Scientist: How does a small helical binder grip a surface where charged side chains, aromatic rings and exposed loop backbone lie side by side? That is the problem at this site on amylo-alpha-1,6-glucosidase from Gammaproteobacteria.

The target is: MSENRQHRLEIYEPYDYDGRNPLAVTGKGLIRGANGAFYYLLESEDGPFRIGDQEIRQLLVLPRYASDPPSTMQENSCTVNIELVRSDVTLQPGVVFSYNDVEHWGVGKITLA

The starting minibinder is: SMEITREGLLEYRDKLIELWAEGDPRKLARFVHFVLVVLEHYLYSNVDDEKEKAEVEAYFNKYIDEIERKIPNITREEVGKFLIVALTIIKGLL

Computed backbone of the complex, before any changes:
């Protein structure tokens, strides 16, 4: 499919998140949620990071503003909603994911590295 | 085009009710936020008129911006108001 790009994901919410910030992430491609929206699938570059009792390797981001097309996340800077992919799930571009595969977590900004 | 099925809307409704019963206001608020953002995307994608798109944005972003500011210290009473907004929108789409 498409080229993998490197990004920084700056976390704005949760405000009390005290881990790596910004996160260094690799964009894997667009993936569709069961709700029909296109998300950008991300993988952590510096290995998994821990959120509570979860070891997180993948995230999904969706533009916070409906007027931002999905390509803005890949090619520019974009304010995004952030979903954590559950530690027992591994997603690939081109599949349809269920909201049961993810936990809504936060808000941030994705930029090209 | 974006499509949300009746089953998907009912799943959102059921999860909202479940999270309300759990009694963790921040957890519920994060899910309400998620639902409102997704519903904005859905409605925005299903209108062609730029004036109608702007009306969708204005309506949803008012609630989404407000809940974002409140999540750090949101109380059960406060999140209950946003829950009612989300459930009302879902009911209107069913």
């Amino acid at each position: 499919m498409s080229e993998n790009r490197q990004h920084r994901l700056e976390i704005y919410e949760p405000y009390d998140y005290d881990g790596r910030n910004p996160l260094a992430v690799t964009g894997k491609g667009l993936i569709r949620g069961a709700n029909g929206a296109f998300y950008y699938l991300l993988e952590s570059e510096d290995g998994p990071f821990r959120i509570g009792d979860q070891e997180i390797r993948q995230l999904l981001v969706l533009p916070r503003y409906a007027s931002d097309p999905p390509s803005t996340m890949q090619e520019n800077s974009c304010t995004v909603n952030i979903e954590l992919v559950r530690s027992d799930v591994t997603l690939q571009p081109g599949v349809v994911f269920s909201y049961n595969d993810v936990e809504h977590w936060g808000v941030g900004k994705i930029t090209l590295a | 085009s974006m499509e949300i099925t009746r089953e998907g809307l009912l799943e959102y409704r059921d999860k909202l009710i479940e999270l309300w019963a759990e009694g963790d206001p921040r957890k519920l608020a994060r899910f309400v936020h998620f639902v409102l953002v997704v519903l904005e995307h859905y409605l925005y994608s299903n209108v062609d008129d730029e004036k109608e798109k702007a009306e969708v944005e204005a309506y949803f972003n008012k609630y989404i911006d407000e809940i974002e500011r409140k999540i750090p210290n949101i109380t059960r009473e406060e999140v209950g108001k946003f829950l009612i907004v989300a459930l009302t929108i879902i009911k209107g789409l069913l």

Colleague: It has to cover nonpolar surface while giving buried polar groups a partner. None of these binders has been made or tested, so all structures and binding effects are predictions.

Scientist: Take each mutant against the running best, initially the starting design. What does F34R in helix 2 do?

Colleague: Predicted binding is reduced. Phenylalanine rests against target E83 and H104. Arginine keeps both, adding an E83 salt bridge and backbone hydrogen bonds to target I82 and G106. However, binder R26 loses its salt bridge to target D16, which may outweigh those gains.

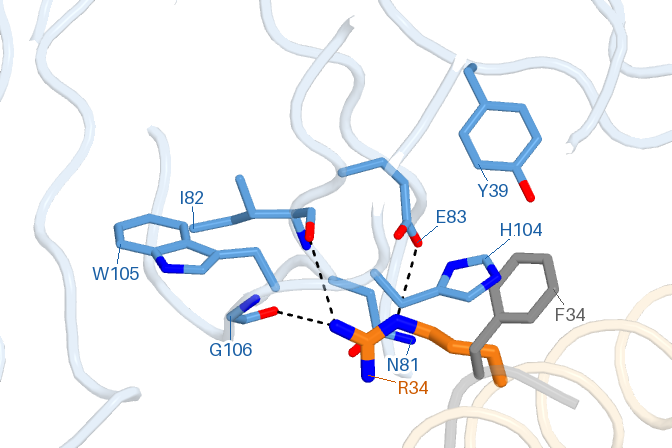
F34R near target E83 and H104, with the old side chain gray, the new one orange and target residues blue. Throughout, dashed lines are the polar contacts of just the one model drawn; the text counts only contacts that most of the models share.

Scientist: And F31L, on the same helix?

Colleague: Predicted binding is essentially unchanged. Leucine settles against target H104, which phenylalanine only grazes, but that brings no clear benefit, so F31 stays.

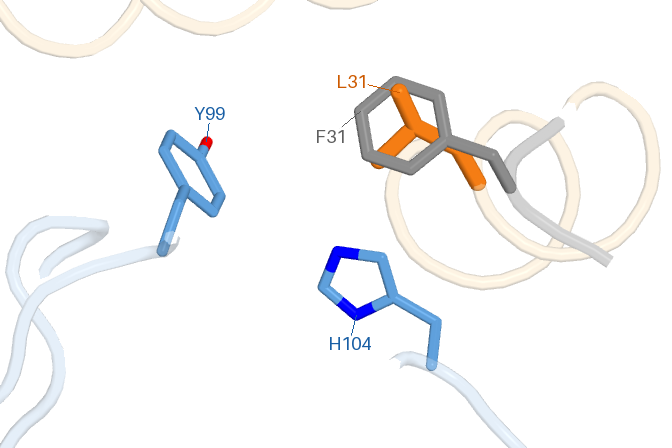
F31L beside target Y99 and H104.

Scientist: What about H41P, further along helix 2?

Colleague: It is a far poorer predicted binder. Histidine lies against target L62, P63 and A66 and hydrogen-bonds to the P63 backbone. The mutant has no reliable pose. Proline cannot donate that bond and may also distort the helix.

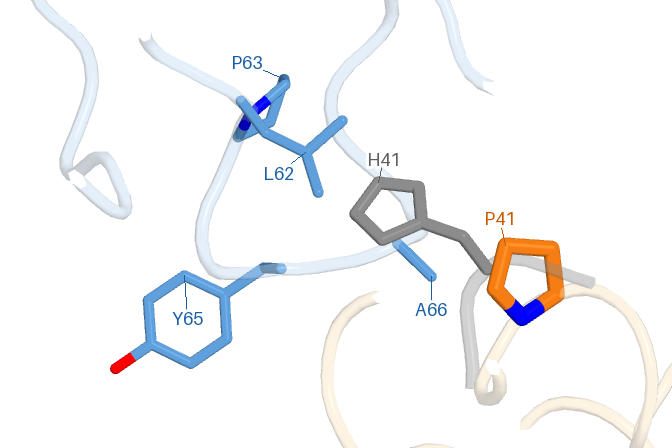
H41P laid onto the earlier design's pose, near target L62, P63 and A66.

Scientist: How does H41I compare?

Colleague: Predicted binding is sharply reduced, again without a dependable pose. Hydrophobic bulk apparently cannot replace histidine's shape and hydrogen bond.

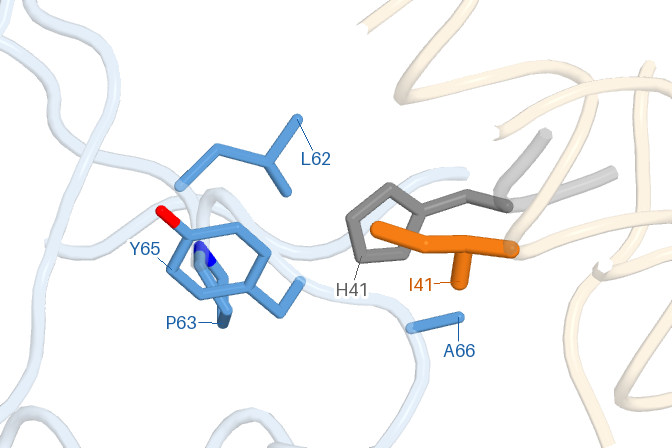
H41I with target L62, P63 and A66.

Scientist: And I4T, in the N-terminal loop?

Colleague: The modelled interface deteriorates greatly. Isoleucine only brushes target N35, and threonine holds no lasting contact. Binder M2 also loses target A37, and binder R26 its bridge to target D16, so the damage may be indirect.

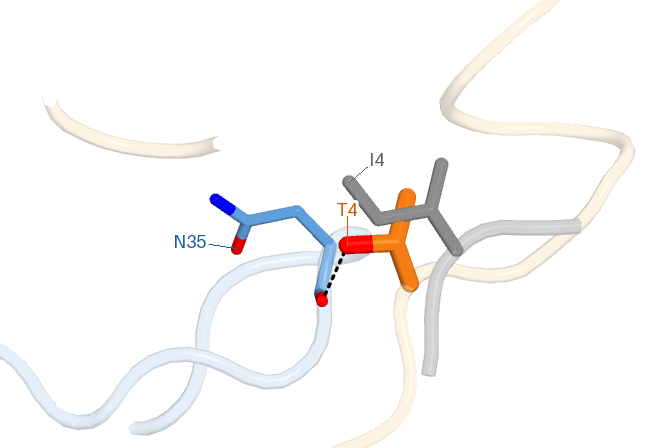
I4T beside target N35.

Scientist: What happens with H41A?

Colleague: It is far inferior by the score and cannot be placed with confidence. Alanine suits helices, which points to the missing histidine contacts as the cause.

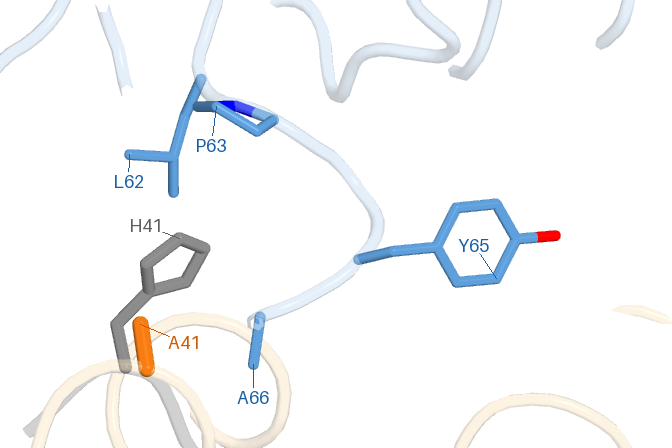
H41A near target L62, P63 and A66.

Scientist: What about the charge reversal E68K in helix 3?

Colleague: It is predicted to weaken binding greatly. Glutamate forms a salt bridge with target R64. Lysine pairs with target E13 instead, but puts positive charge near R64. Repulsion may explain why binder I64 and P72 also lose their packing on target R64 and Y15, respectively.

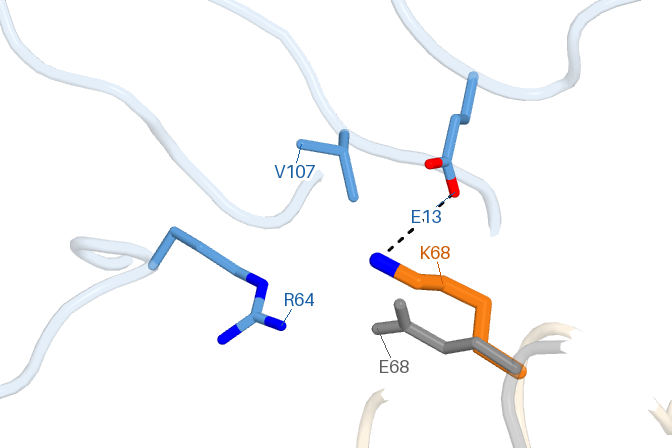
E68K near target E13 and R64, with the old binder laid onto the new pose.

Scientist: And F34S, back in helix 2?

Colleague: The modelled interface improves, making this the running best. Serine retains contact with target H104 and hydrogen-bonds to target E83, where phenylalanine merely packs. Binder V37 also reaches target R64, though binder E57 loses its bond to target S67. Given the arginine result, this spot seems to prefer a polar group that is also small.

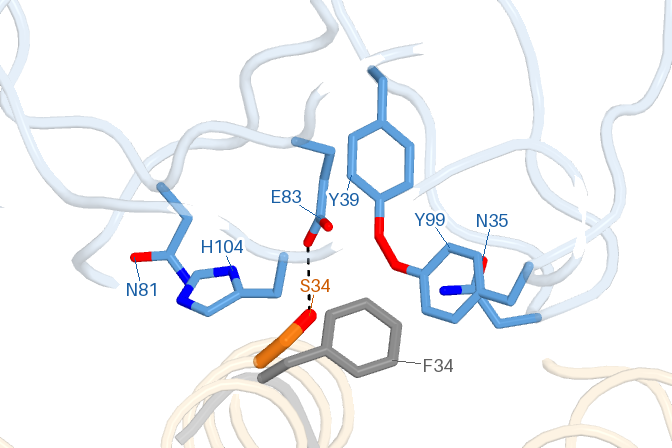
F34S with target E83 and H104.

Scientist: What does Y12V do in helix 1?

Colleague: Predicted binding is about the same. Tyrosine touches and hydrogen-bonds to target N35 and Y99, while valine only touches Y99. Those bonds may do little more than replace bonds to water. Y12 stays.

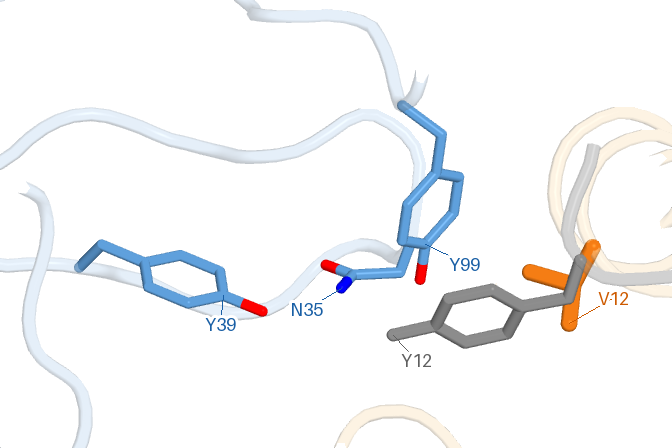
Y12V near target N35 and Y99.

Scientist: And M2S, in the N-terminal loop?

Colleague: This mutant is a poorer predicted binder. Methionine covers target G36 and A37, whereas serine makes no stable contact, probably because it is too short and polar.

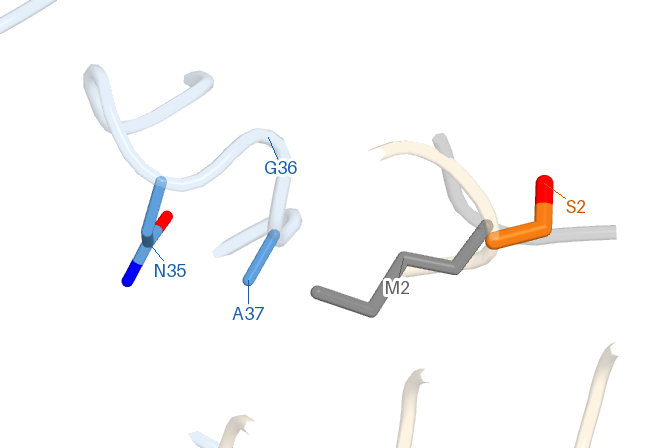
M2S beside target G36 and A37.

Scientist: How does H41V fare?

Colleague: Predicted binding is greatly reduced. Valine still touches target A66 but loses L62, P63 and the backbone hydrogen bond, which its side chain cannot make.

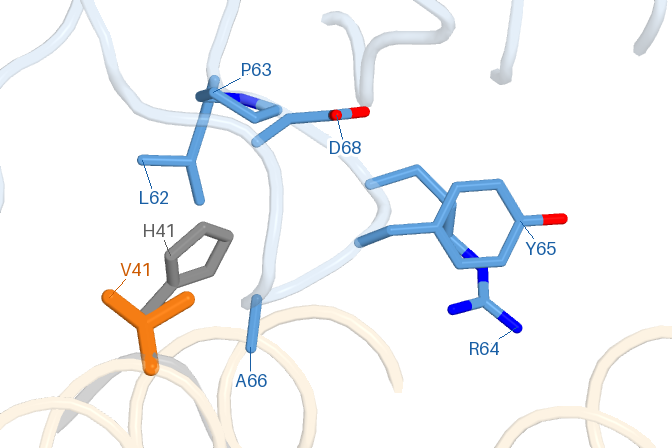
H41V with target L62, P63 and A66.

Scientist: And an aromatic ring there, H41Y?

Colleague: The modelled interface deteriorates severely. Tyrosine lies against target A66 and P70, giving up L62 and P63. Its longer side chain probably cannot position a donor where histidine does.

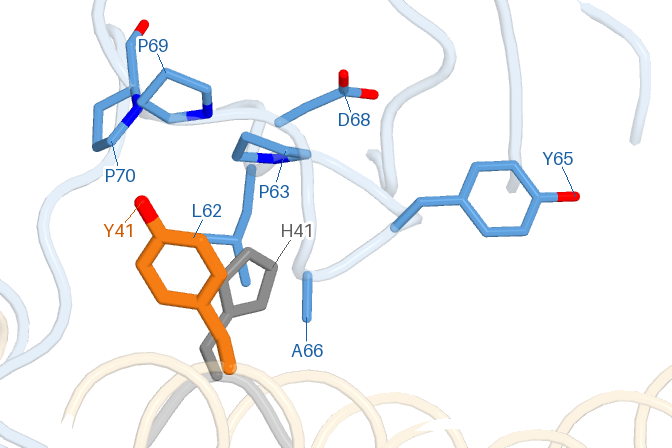
H41Y near target P63, A66 and P70.

Scientist: What about I64Y in helix 3?

Colleague: It is inferior by the score. Either side chain contacts target R64, but with tyrosine, binder N61 loses its hydrogen bond and binder D65 its salt bridge to that arginine. The ring may crowd this polar network.

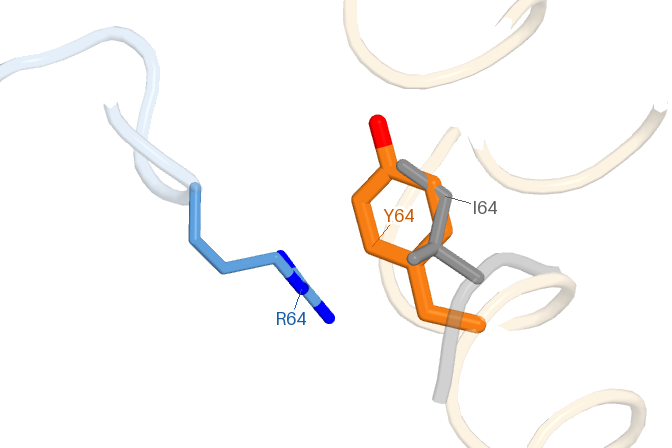
I64Y beside target R64.

Scientist: And E11V in helix 1?

Colleague: Predicted binding holds roughly level. A hydrogen bond to target S98 gives way to a glancing contact with target Y99, suggesting that the bond matters little. E11 stays.

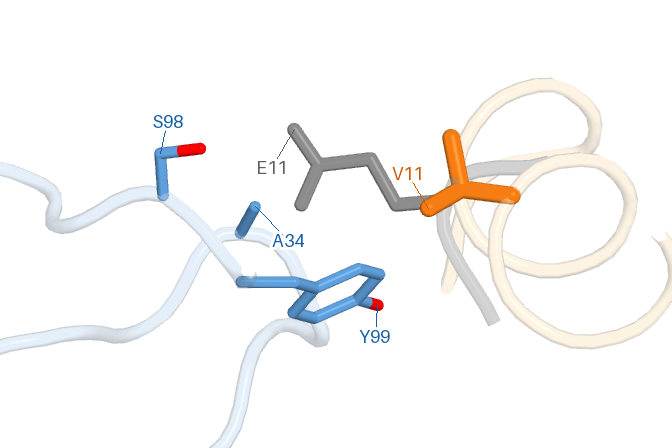
E11V near target S98 and Y99.

Scientist: What does F31W do?

Colleague: It leaves predicted binding about where it is. In the running best, phenylalanine leans on target Y99. Tryptophan spans that residue and target H104 without clear advantage, so it is not carried forward.

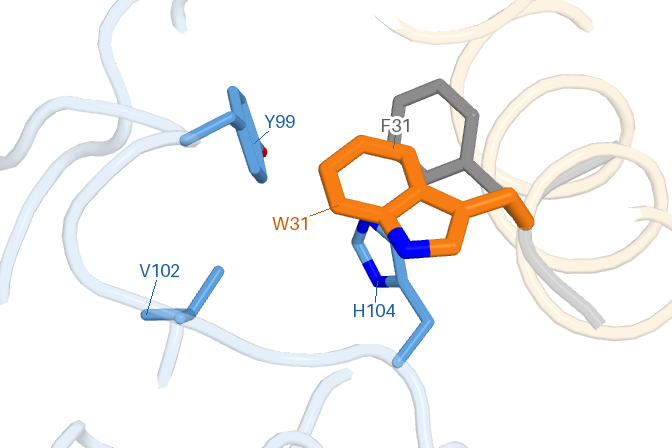
F31W with target Y99 and H104.

Scientist: How about I64A?

Colleague: This is a better predicted binder and becomes the running best. Alanine hardly reaches target R64, on which isoleucine rests, but binder E57 regains its bond to target S67 and binder N61 meets target Y65. Less bulk may let helix 3 settle better, consistent with tyrosine's penalty.

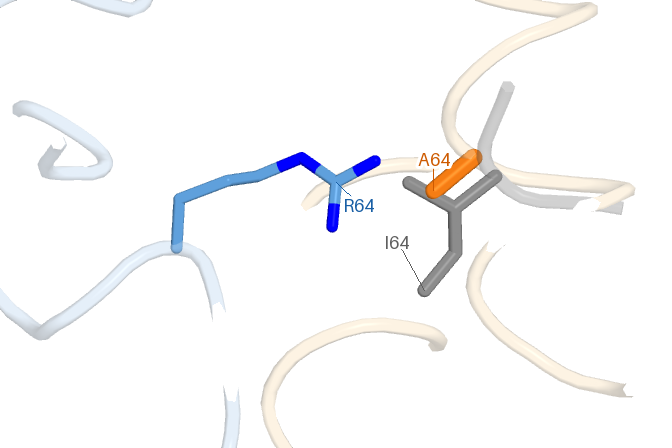
I64A beside target R64.

Scientist: And G8V in helix 1?

Colleague: It is predicted to strengthen binding and joins the running best. Glycine scarcely meets target A34 and Y99, whereas valine sits against target A34 and N35, plausibly filling a gap. Binder E40 also gains a salt bridge to target R64, and binder R30 a contact with target P14.

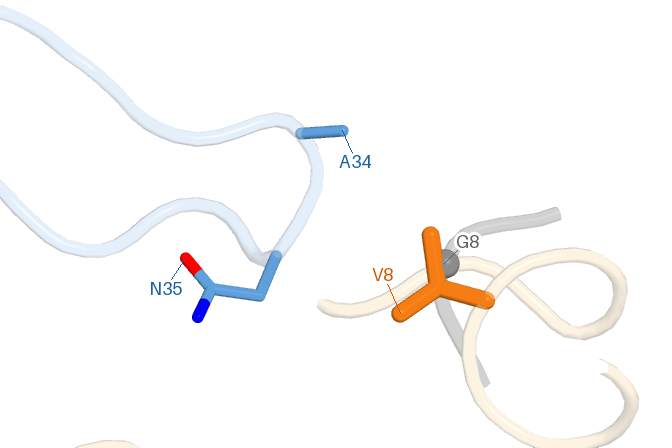
G8V near target A34 and N35.

Scientist: What about E40D in helix 2?

Colleague: Predicted binding is practically unchanged, so E40 stays. The shorter aspartate loses the bridge to target R64 and the backbone bond to target A66, which it only skims. Binder E57 picks up a bond to that backbone, perhaps compensating.

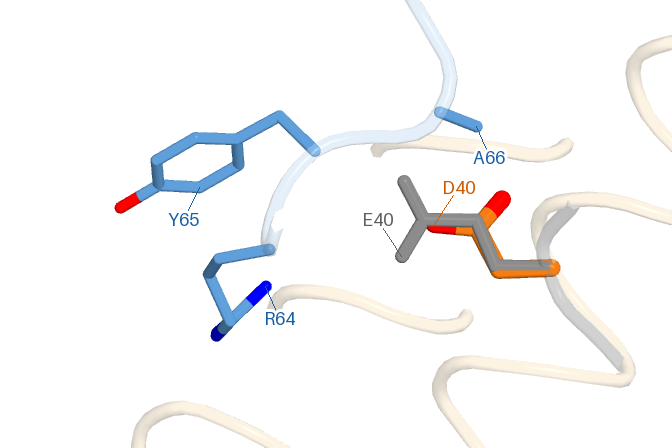
E40D with target R64 and A66.

Scientist: And H41Y on this running best?

Colleague: Predicted binding is reduced, though less steeply than in the earlier background. Tyrosine keeps only target A66, again losing L62, P63 and the hydrogen bond. The contacts do not explain the milder penalty.

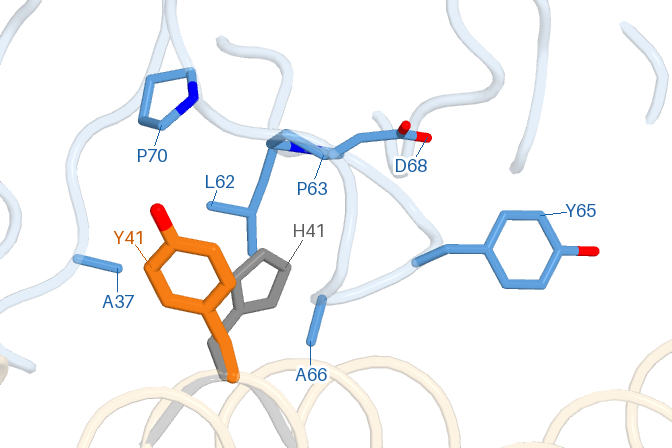
H41Y near target L62, P63 and A66.

Scientist: Which design is best overall?

Colleague: The one carrying F34S, I64A and G8V, a far better predicted binder than the start, with a confidently modelled interface: SMEITREVLLEYRDKLIELWAEGDPRKLARFVHSVLVVLEHYLYSNVDDEKEKAEVEAYFNKYADEIERKIPNITREEVGKFLIVALTIIKGLL

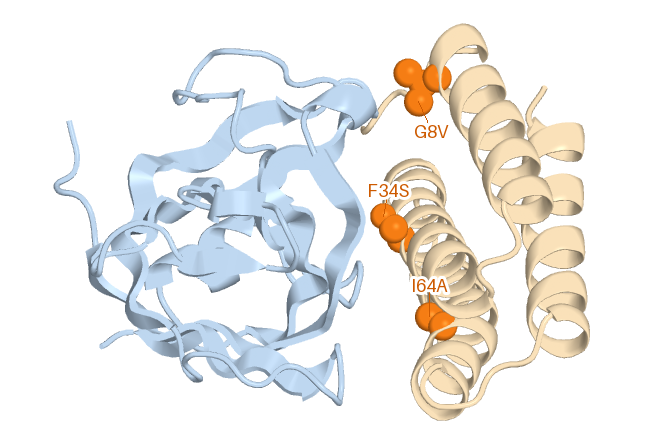
The final complex, with the target pale blue, the binder pale orange and side chains that differ from the start as orange spheres.

Scientist: So what does this target want from a binder?

Colleague: The predictions favor histidine at binder position 41, fitted against target L62, P63 and A66 and bonded to the P63 backbone. They favor a small polar residue at 34, facing target E83 and H104, and a compact hydrophobic one at 8, against target A34 and N35. Around target R64, they prefer acidic partners, notably binder E68, with a small side chain at binder position 64.

Binder M2 and I4 are best kept hydrophobic, while positions 11, 12, 31 and 40 tolerate the mutations tried. The predictions argue against replacing binder H41, putting bulk at 34 or 64, or placing positive charge beside target R64.